Researcher: A loop histidine, next to a pair of arginines, marks this site on the DUF5659 domain-containing protein from Candidatus Uhrbacteria.

The target sequence is: MKNEIVKNSDLGVSACWLAKGGILERLEPIDHRRVAFVFQLEDWMKADEQRFWNDTLLINAKAYFSAIKELKLRLHASSGTTL

The starting nanobody is: QVQLQESGGGLVQAGGSLRLSCAASGSTSSIFNMGWYRQAPGKEREFVATIFVIGLTYYADSVKGRFTISRDNAKNTVYLQMNSLKPEDTAVYYCAVALEYSSSPDDSDLYWGQGTQVTVSS

Predicted structure:
Amino acid sequence: MKNEIVKNSDLGVSACWLAKGGILERLEPIDHRRVAFVFQLEDWMKADEQRFWNDTLLINAKAYFSAIKELKLRLHASSGTTL
Amino acid sequence: QVQLQESGGGLVQAGGSLRLSCAASGSTSSIFNMGWYRQAPGKEREFVATIFVIGLTYYADSVKGRFTISRDNAKNTVYLQMNSLKPEDTAVYYCAVALEYSSSPDDSDLYWGQGTQVTVSS
């Protein structure tokens, strides 16, 4: 059985998914300025995306802040570079 | 913060090749992507190709298969190899960089080079 994926180019929504334990698989280019954050699909992710845009999503503040920083690091990570 | 220097433009016959270079200097550690845009006389500037700092590339449909973008991270330099050139590729080619990822990007966020002329004669 194969895991499905879900993609989002929004840093905020993607950080919410990461902060709540979503598994980020990869980045993909989608246009001249943006990438998609590609996650393993979980059944709660689409609903939380909707909650994010409707201003009703509750999330641990420190976990969200850490997720934002992690995604920004992933956007700049080079292949073969170790922190 | 970032200064861009393009080179490699010129006059070439249709079917020919050119290689453009863009060297970035200044606060380059924050560069998110580097790319090429072009503007023909009387037309709007259009996207050509980009390379993200993590190595991903993206191309306009009109150049896919003919143009190749690459980067030398040690030199903060991006190259555009242009093959099978057509008269329609005639334009001023501009290098541009973005310093930070944006979920809703705007062209005003880009740092631009001065441009280099590419002319393809039939």

Modeller: That is target His32, followed by Arg33 and Arg34. All structures and binding outcomes here are computed predictions, with no experimental measurement behind them. Numbering runs sequentially along each chain, without an antibody scheme.

Researcher: The first step is Ile54→Tyr in the binder's CDR2. The isoleucine rests against target Leu27, Leu75, His76 and Ala77. What happens?

Modeller: The variant is a poorer predicted binder and cannot be placed reliably on the target. Tyrosine may be too bulky for this largely nonpolar patch.

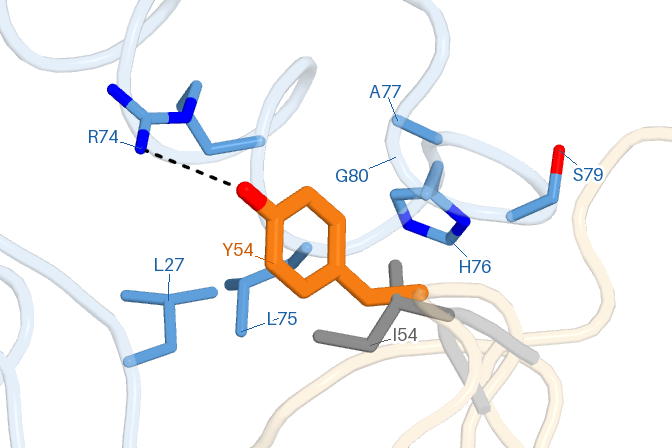
Ile54→Tyr near target Leu27, Leu75, His76 and Ala77, with the old side chain gray, the new one orange and target residues blue. Throughout, dashed lines are the polar contacts of just the one model drawn; some don't hold up in repeat predictions, and the text doesn't count them.

Researcher: What about Phe52→Lys, also in CDR2? The ring lies along target Arg33, Arg34 and Val35.

Modeller: That is predicted to be very harmful, and no dependable binding mode emerges. Lysine probably sacrifices flat packing while bringing positive charge close to the arginines.

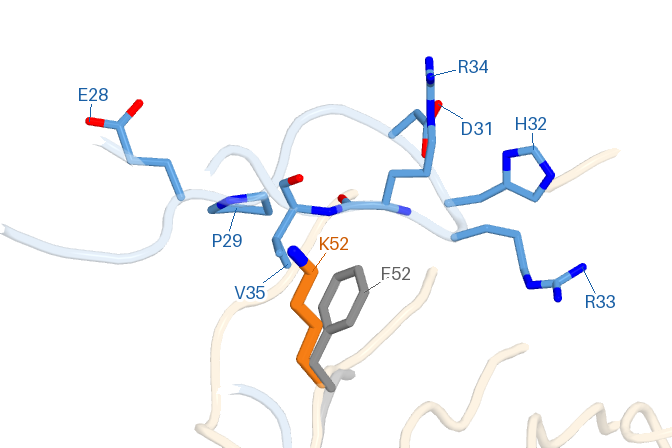
Phe52→Lys laid onto the earlier pose, beside target Arg33, Arg34 and Val35.

Researcher: And Phe52→Ala/Pro105→Trp? This also changes a CDR3 proline that contacts target Arg33 and Arg34.

Modeller: The pair is expected to give a weaker binder, with uncertain placement. Losing the ring or crowding the arginines could be responsible.

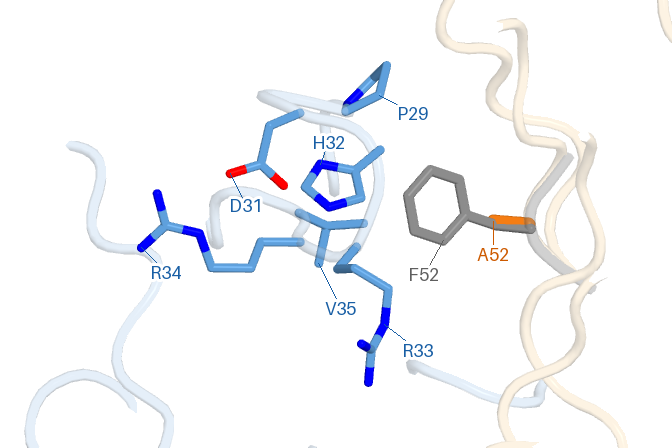
Phe52→Ala laid onto the earlier pose, with target His32 through Val35.

Researcher: Next is Thr50→Gln/Tyr101→Phe. In CDR2, Thr50 touches target His32. In CDR3, Tyr101 hydrogen-bonds to the target backbone at Ser9 and Val35, and sits against Arg34, Val35, Phe37 and Leu75.

Modeller: This is a much poorer predicted binder, without a trustworthy pose. Phenylalanine lacks the hydroxyl for hydrogen bonding, and glutamine may crowd His32, but their effects cannot be separated.

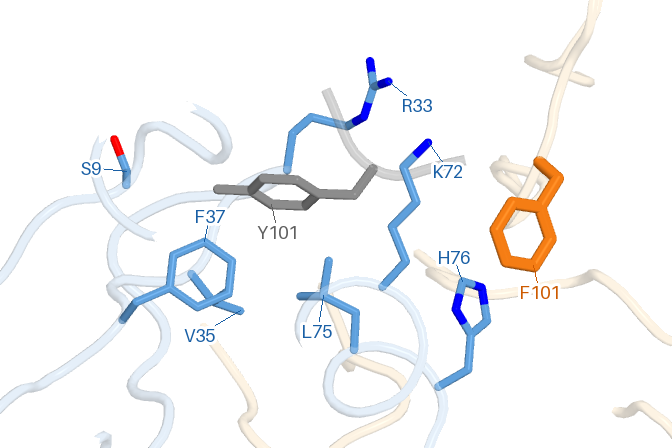
Tyr101→Phe laid onto the earlier pose, among target Ser9, Val35, Phe37 and Leu75.

Researcher: In CDR1, Ile31 only grazes target His76. How does Ile31→His fare?

Modeller: It is predicted to be harmful. The nanobody docks differently, and the new histidine finds no consistent partner. So faint an original contact does not explain the loss.

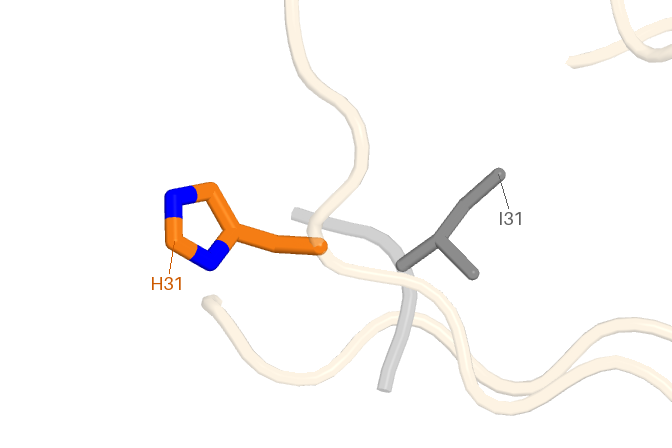
Ile31→His with the old binder laid onto the new pose and no target residue close enough to draw.

Researcher: What does Asp109→Trp do? This CDR3 aspartate is just within reach of target Arg33.

Modeller: A weaker binder is expected, although tryptophan does lie against Arg33. A negative charge may suit that arginine better than extra surface does.

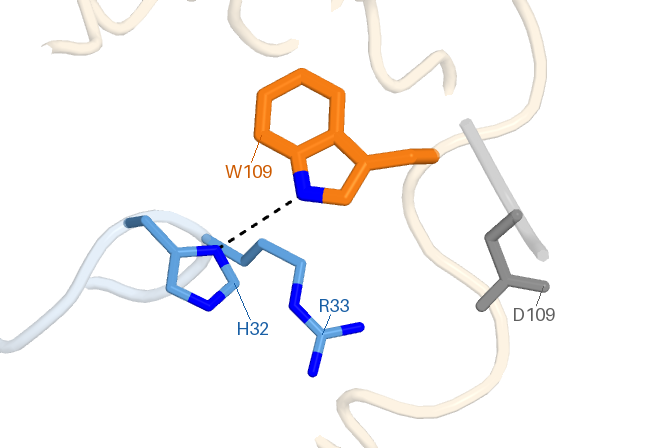
Asp109→Trp near target His32 and Arg33, with the old binder laid onto the new pose.

Researcher: And Ser30→Leu, where the CDR1 serine brushes target His76?

Modeller: It is predicted to be harmless, with no real gain either. Leucine makes the same glancing contact, so probably little of it is buried. The starting design remains the current lead.

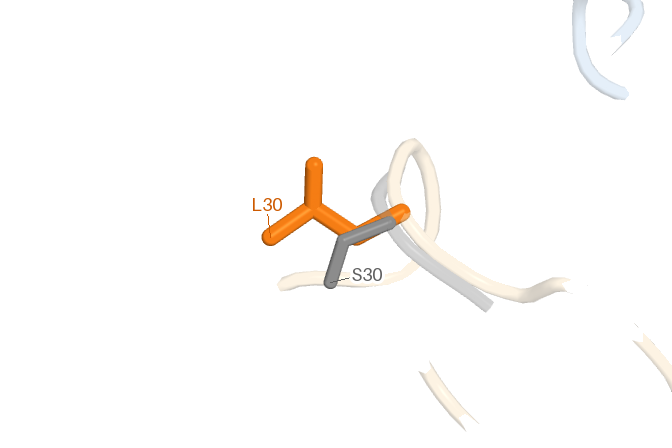
Ser30→Leu, with no target residue close enough to draw.

Researcher: Ser103 in CDR3 touches target Asp10 and hydrogen-bonds to the backbone of Leu11. What follows from Ser103→Pro?

Modeller: A poorer predicted binder. Proline only skims target Ser9, Asp10 and Arg34, though binder Phe32 gains contact with target Val35 and His76. Losing serine's hydrogen bond plausibly outweighs that gain.

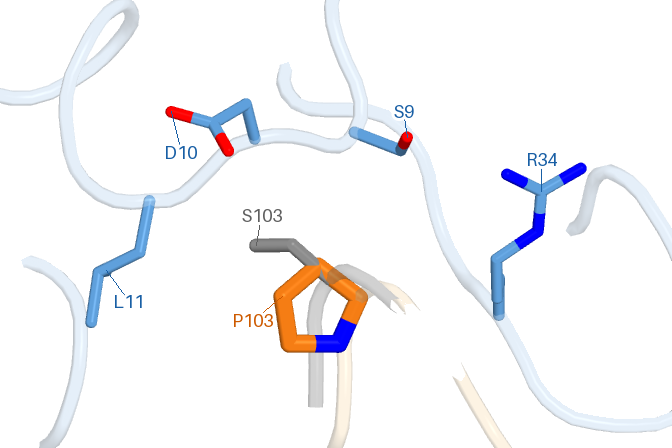
Ser103→Pro beside target Ser9, Asp10, Leu11 and Arg34.

Researcher: How about Leu110→Lys? This CDR3 leucine leans on target Arg33.

Modeller: The swap is predicted to be harmful and leaves the pose uncertain. Leucine may cover the arginine's hydrocarbon stem, whereas lysine would repel its charged tip.

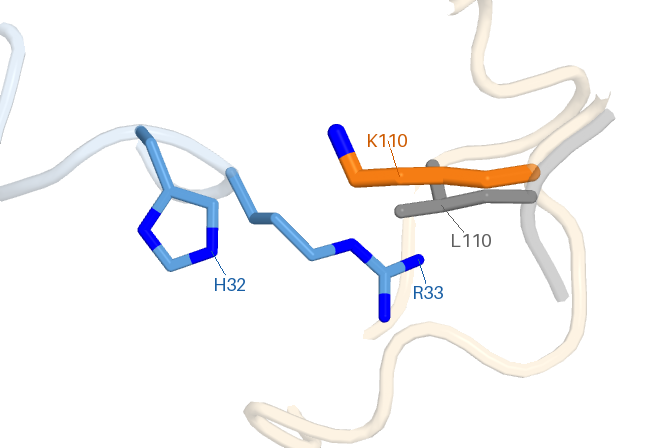
Leu110→Lys near target His32 and Arg33.

Researcher: Then Ile54→Ala/Leu110→Asp changes that same leucine, along with the isoleucine by target Leu27 and Leu75.

Modeller: Expect a weaker binder, again with no reliable placement. Offering Arg33 an opposite charge is not enough in this pair. Both swaps remove nonpolar surface, and either could account for the loss.

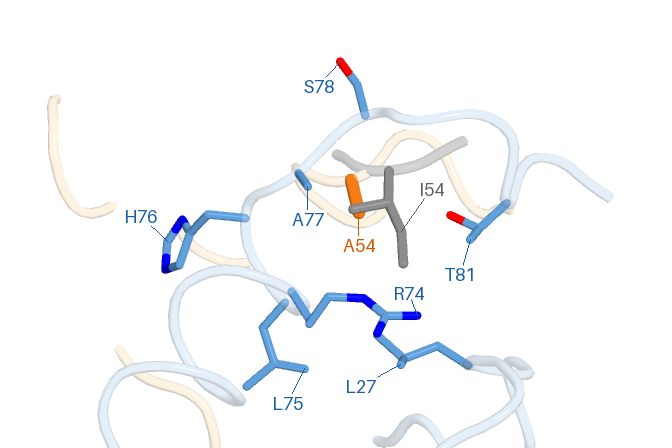
Ile54→Ala near target Leu27, Leu75, His76 and Ala77.

Researcher: What of Phe52→Tyr/Tyr101→Arg? Both original rings touch target Arg34 and Val35.

Modeller: Together they make a poorer predicted binder whose contacts are unresolved. The added hydroxyl may fit badly, or the new arginine may be repelled by target Arg34.

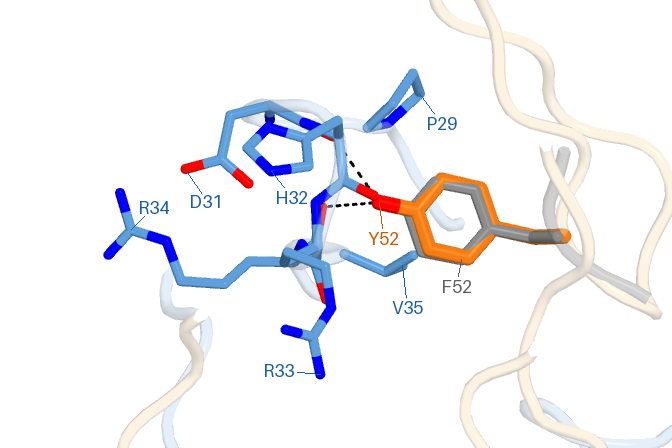
Phe52→Tyr beside target Arg33, Arg34 and Val35.

Researcher: And Phe52→Tyr/Ser103→Gly, pairing that ring swap with a change to the serine by target Asp10 and Leu11?

Modeller: This combination is also predicted to be harmful, with no convincing pose. Glycine removes a hydroxyl and may loosen CDR3. Neither pair shows what Tyr52 does alone.

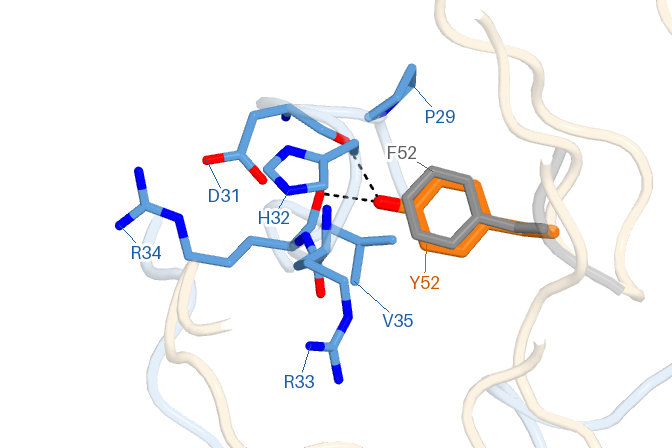
Phe52→Tyr with target Pro29 and Asp31 through Val35.

Researcher: Leu56 in CDR2 lies over target Leu27, Glu28 and Pro29. What does Leu56→Phe give?

Modeller: It is expected to be a stronger binder and becomes the current lead. The ring covers the same residues, perhaps fitting the strand more fully. Elsewhere, binder Ser30 gains a backbone hydrogen bond to target His76, which Phe32 now touches, and Thr50 bonds to the backbone of target His32. Binder Tyr58 loses target Pro29 and Ile30, and Ser103 stops packing against target Asp10.

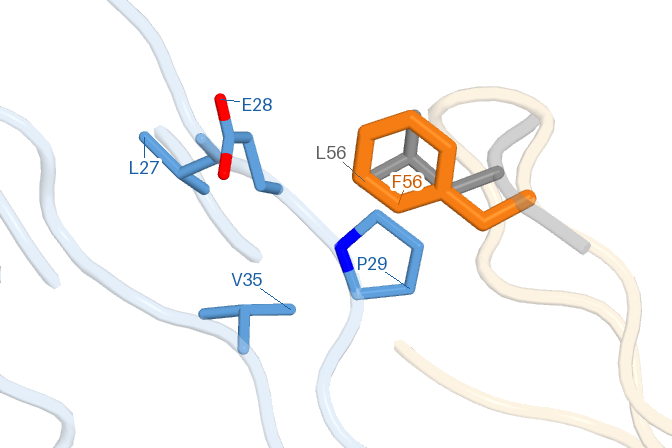
Leu56→Phe against target Leu27, Glu28, Pro29 and Val35.

Researcher: With Phe56 carried forward, binder Phe52 spans target His32 through Val35. What about Phe52→Glu?

Modeller: A far weaker binder is expected, and its placement is unreliable. Since either charge does badly here, the ring's packing probably matters more than pairing with the arginines.

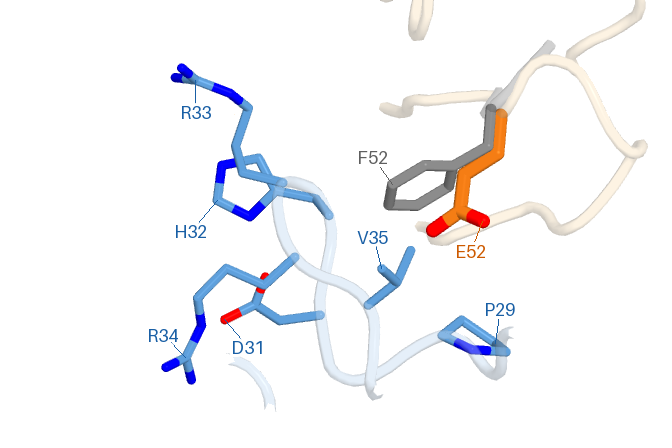
Phe52→Glu laid onto the earlier pose, beside target His32 through Val35.

Researcher: In the current lead, Ser103 hydrogen-bonds to target Asp10. How does Ser103→Tyr compare?

Modeller: It is a poorer predicted binder. Tyrosine rests on Asp10 and its backbone bonds to target Arg34, but the Asp10 hydrogen bond is gone. The position seems to suit a hydroxyl held on a short side chain.

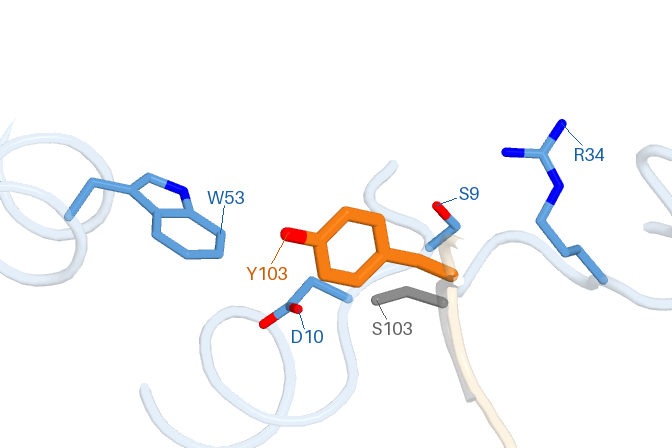
Ser103→Tyr near target Ser9, Asp10, Arg34 and Trp53.

Researcher: Binder Asn33, in CDR1, hydrogen-bonds to the backbone of target His32. What happens with Asn33→Trp?

Modeller: That is predicted to be harmful. Tryptophan meets target Arg33, which gains a hydrogen bond with binder Tyr37 and a salt bridge with Asp107, but loses its bond to the Asp106 backbone. Binder Tyr37 and Phe32 also leave target His32 and His76, respectively. The bulky ring may force an unfavorable rearrangement.

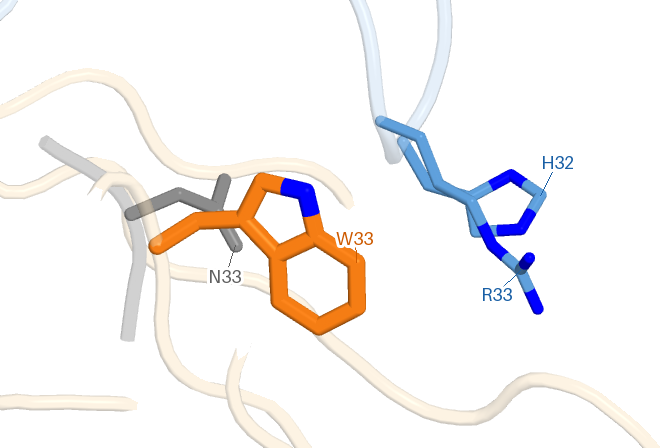
Asn33→Trp beside target His32 and Arg33.

Researcher: And Asn33→Val/Tyr58→Trp? Besides that asparagine, it replaces a CDR2 tyrosine touching target Asp31 and His32.

Modeller: This is a better predicted binder, and both swaps enter the current lead. Val33 only brushes target His32 and Arg33, while Trp58 stretches across Pro29, Ile30, Asp31 and His32. Binder Ser103 regains its packing against target Asp10 and its bond to the Leu11 backbone. The broader ring is a plausible cause, but neither swap is isolated.

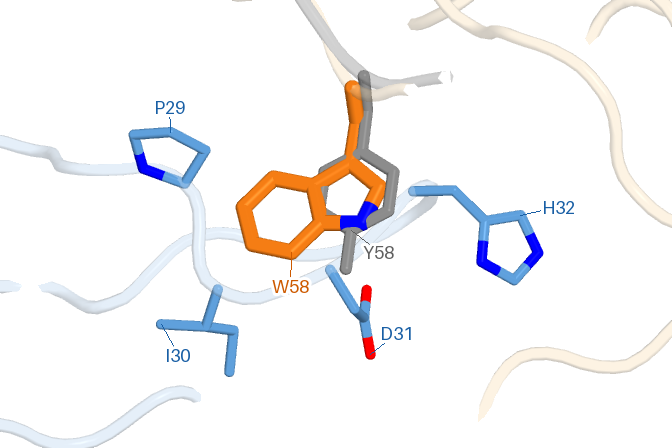
Tyr58→Trp along target Pro29, Ile30, Asp31 and His32.

Researcher: What about Ser29→Val? This CDR1 serine has marginal contact with target His76.

Modeller: It is predicted to be helpful and is kept. Valine itself has no persistent target contact, but neighboring Ser30 gains a hydrogen bond to His76. The effect may be indirect, through the shape of the loop.

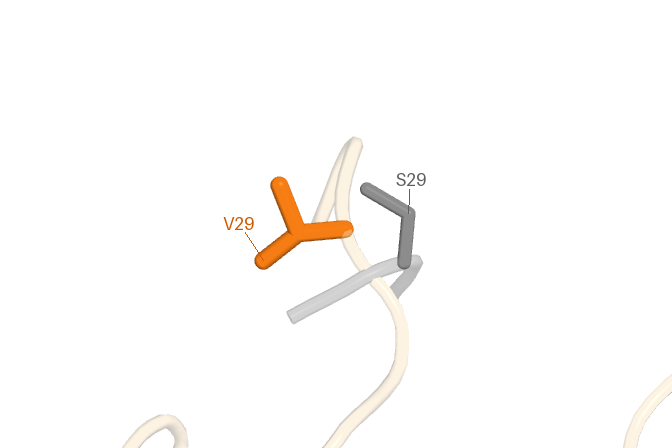
Ser29→Val, with no target residue near enough to show.

Researcher: Binder Phe56 now covers target Leu27, Glu28, Pro29 and Val35. What does Phe56→Leu do in this setting?

Modeller: It yields a much poorer predicted binder, so Phe56 stays. The pose shifts and leucine finds no stable contact. Binder Ser30 loses its bond to target His76, while Tyr101 and Ser103 lose packing against target Phe37 and Asp10. Leucine does reach the strand in the starting design, so the later swaps may depend on the ring.

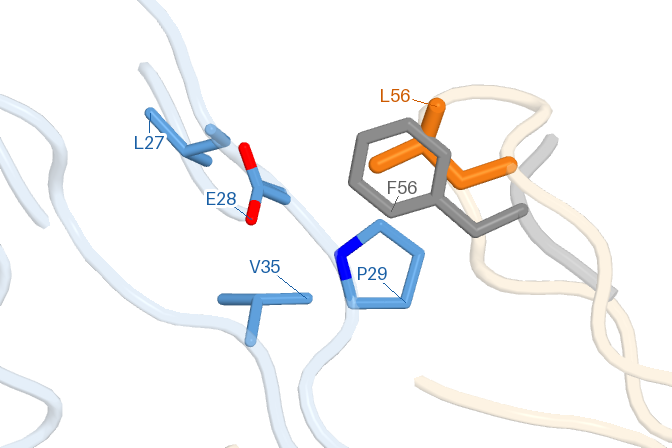
Phe56→Leu near target Leu27, Glu28, Pro29 and Val35.

Researcher: Which design comes out best overall?

Modeller: The one carrying Ser29→Val/Asn33→Val/Leu56→Phe/Tyr58→Trp. It is expected to be a far stronger binder than the start, and its interface is modelled with confidence.

Its sequence is: QVQLQESGGGLVQAGGSLRLSCAASGSTVSIFVMGWYRQAPGKEREFVATIFVIGFTWYADSVKGRFTISRDNAKNTVYLQMNSLKPEDTAVYYCAVALEYSSSPDDSDLYWGQGTQVTVSS

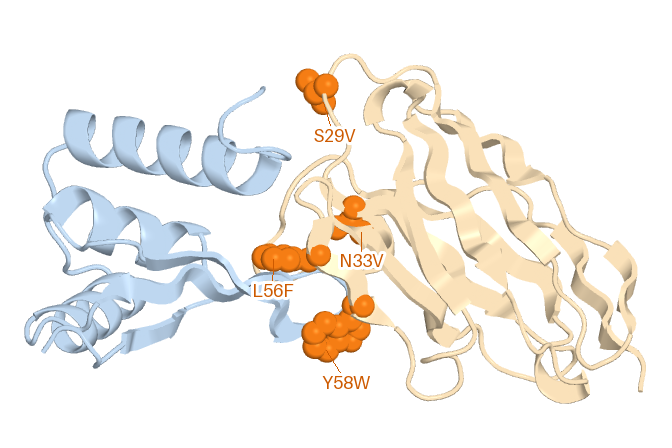
The final complex, with the target pale blue, the binder pale orange and side chains that differ from the start as orange spheres.

Researcher: So what does this target want from a binder?

Modeller: The predictions favor an aromatic CDR2 face over target Leu27 through Val35, made of Phe52, Phe56 and Trp58, the last supported only alongside Val33. Binder Thr50 and framework Tyr37 and Phe47 surround target His32. Around target His76, the favored design has nonpolar Phe32, Val53 and Ile54, plus a hydrogen bond from Ser30.

In CDR3, they favor Tyr101 for packing and bonds to the target backbone, and a small, hydrogen-bonding Ser103. Target Arg33 gets nonpolar cover from Pro105 and Leu110, a backbone bond from Asp106 and a salt bridge from Asp109.

They disfavor either charge at binder position 52, lysine at 110, proline at 103, histidine at 31, a return to leucine at 56, and the bulky rings tried at 33, 54, 103 and 109. Larger aromatics appear most useful where they can lie along the target's strand around Pro29.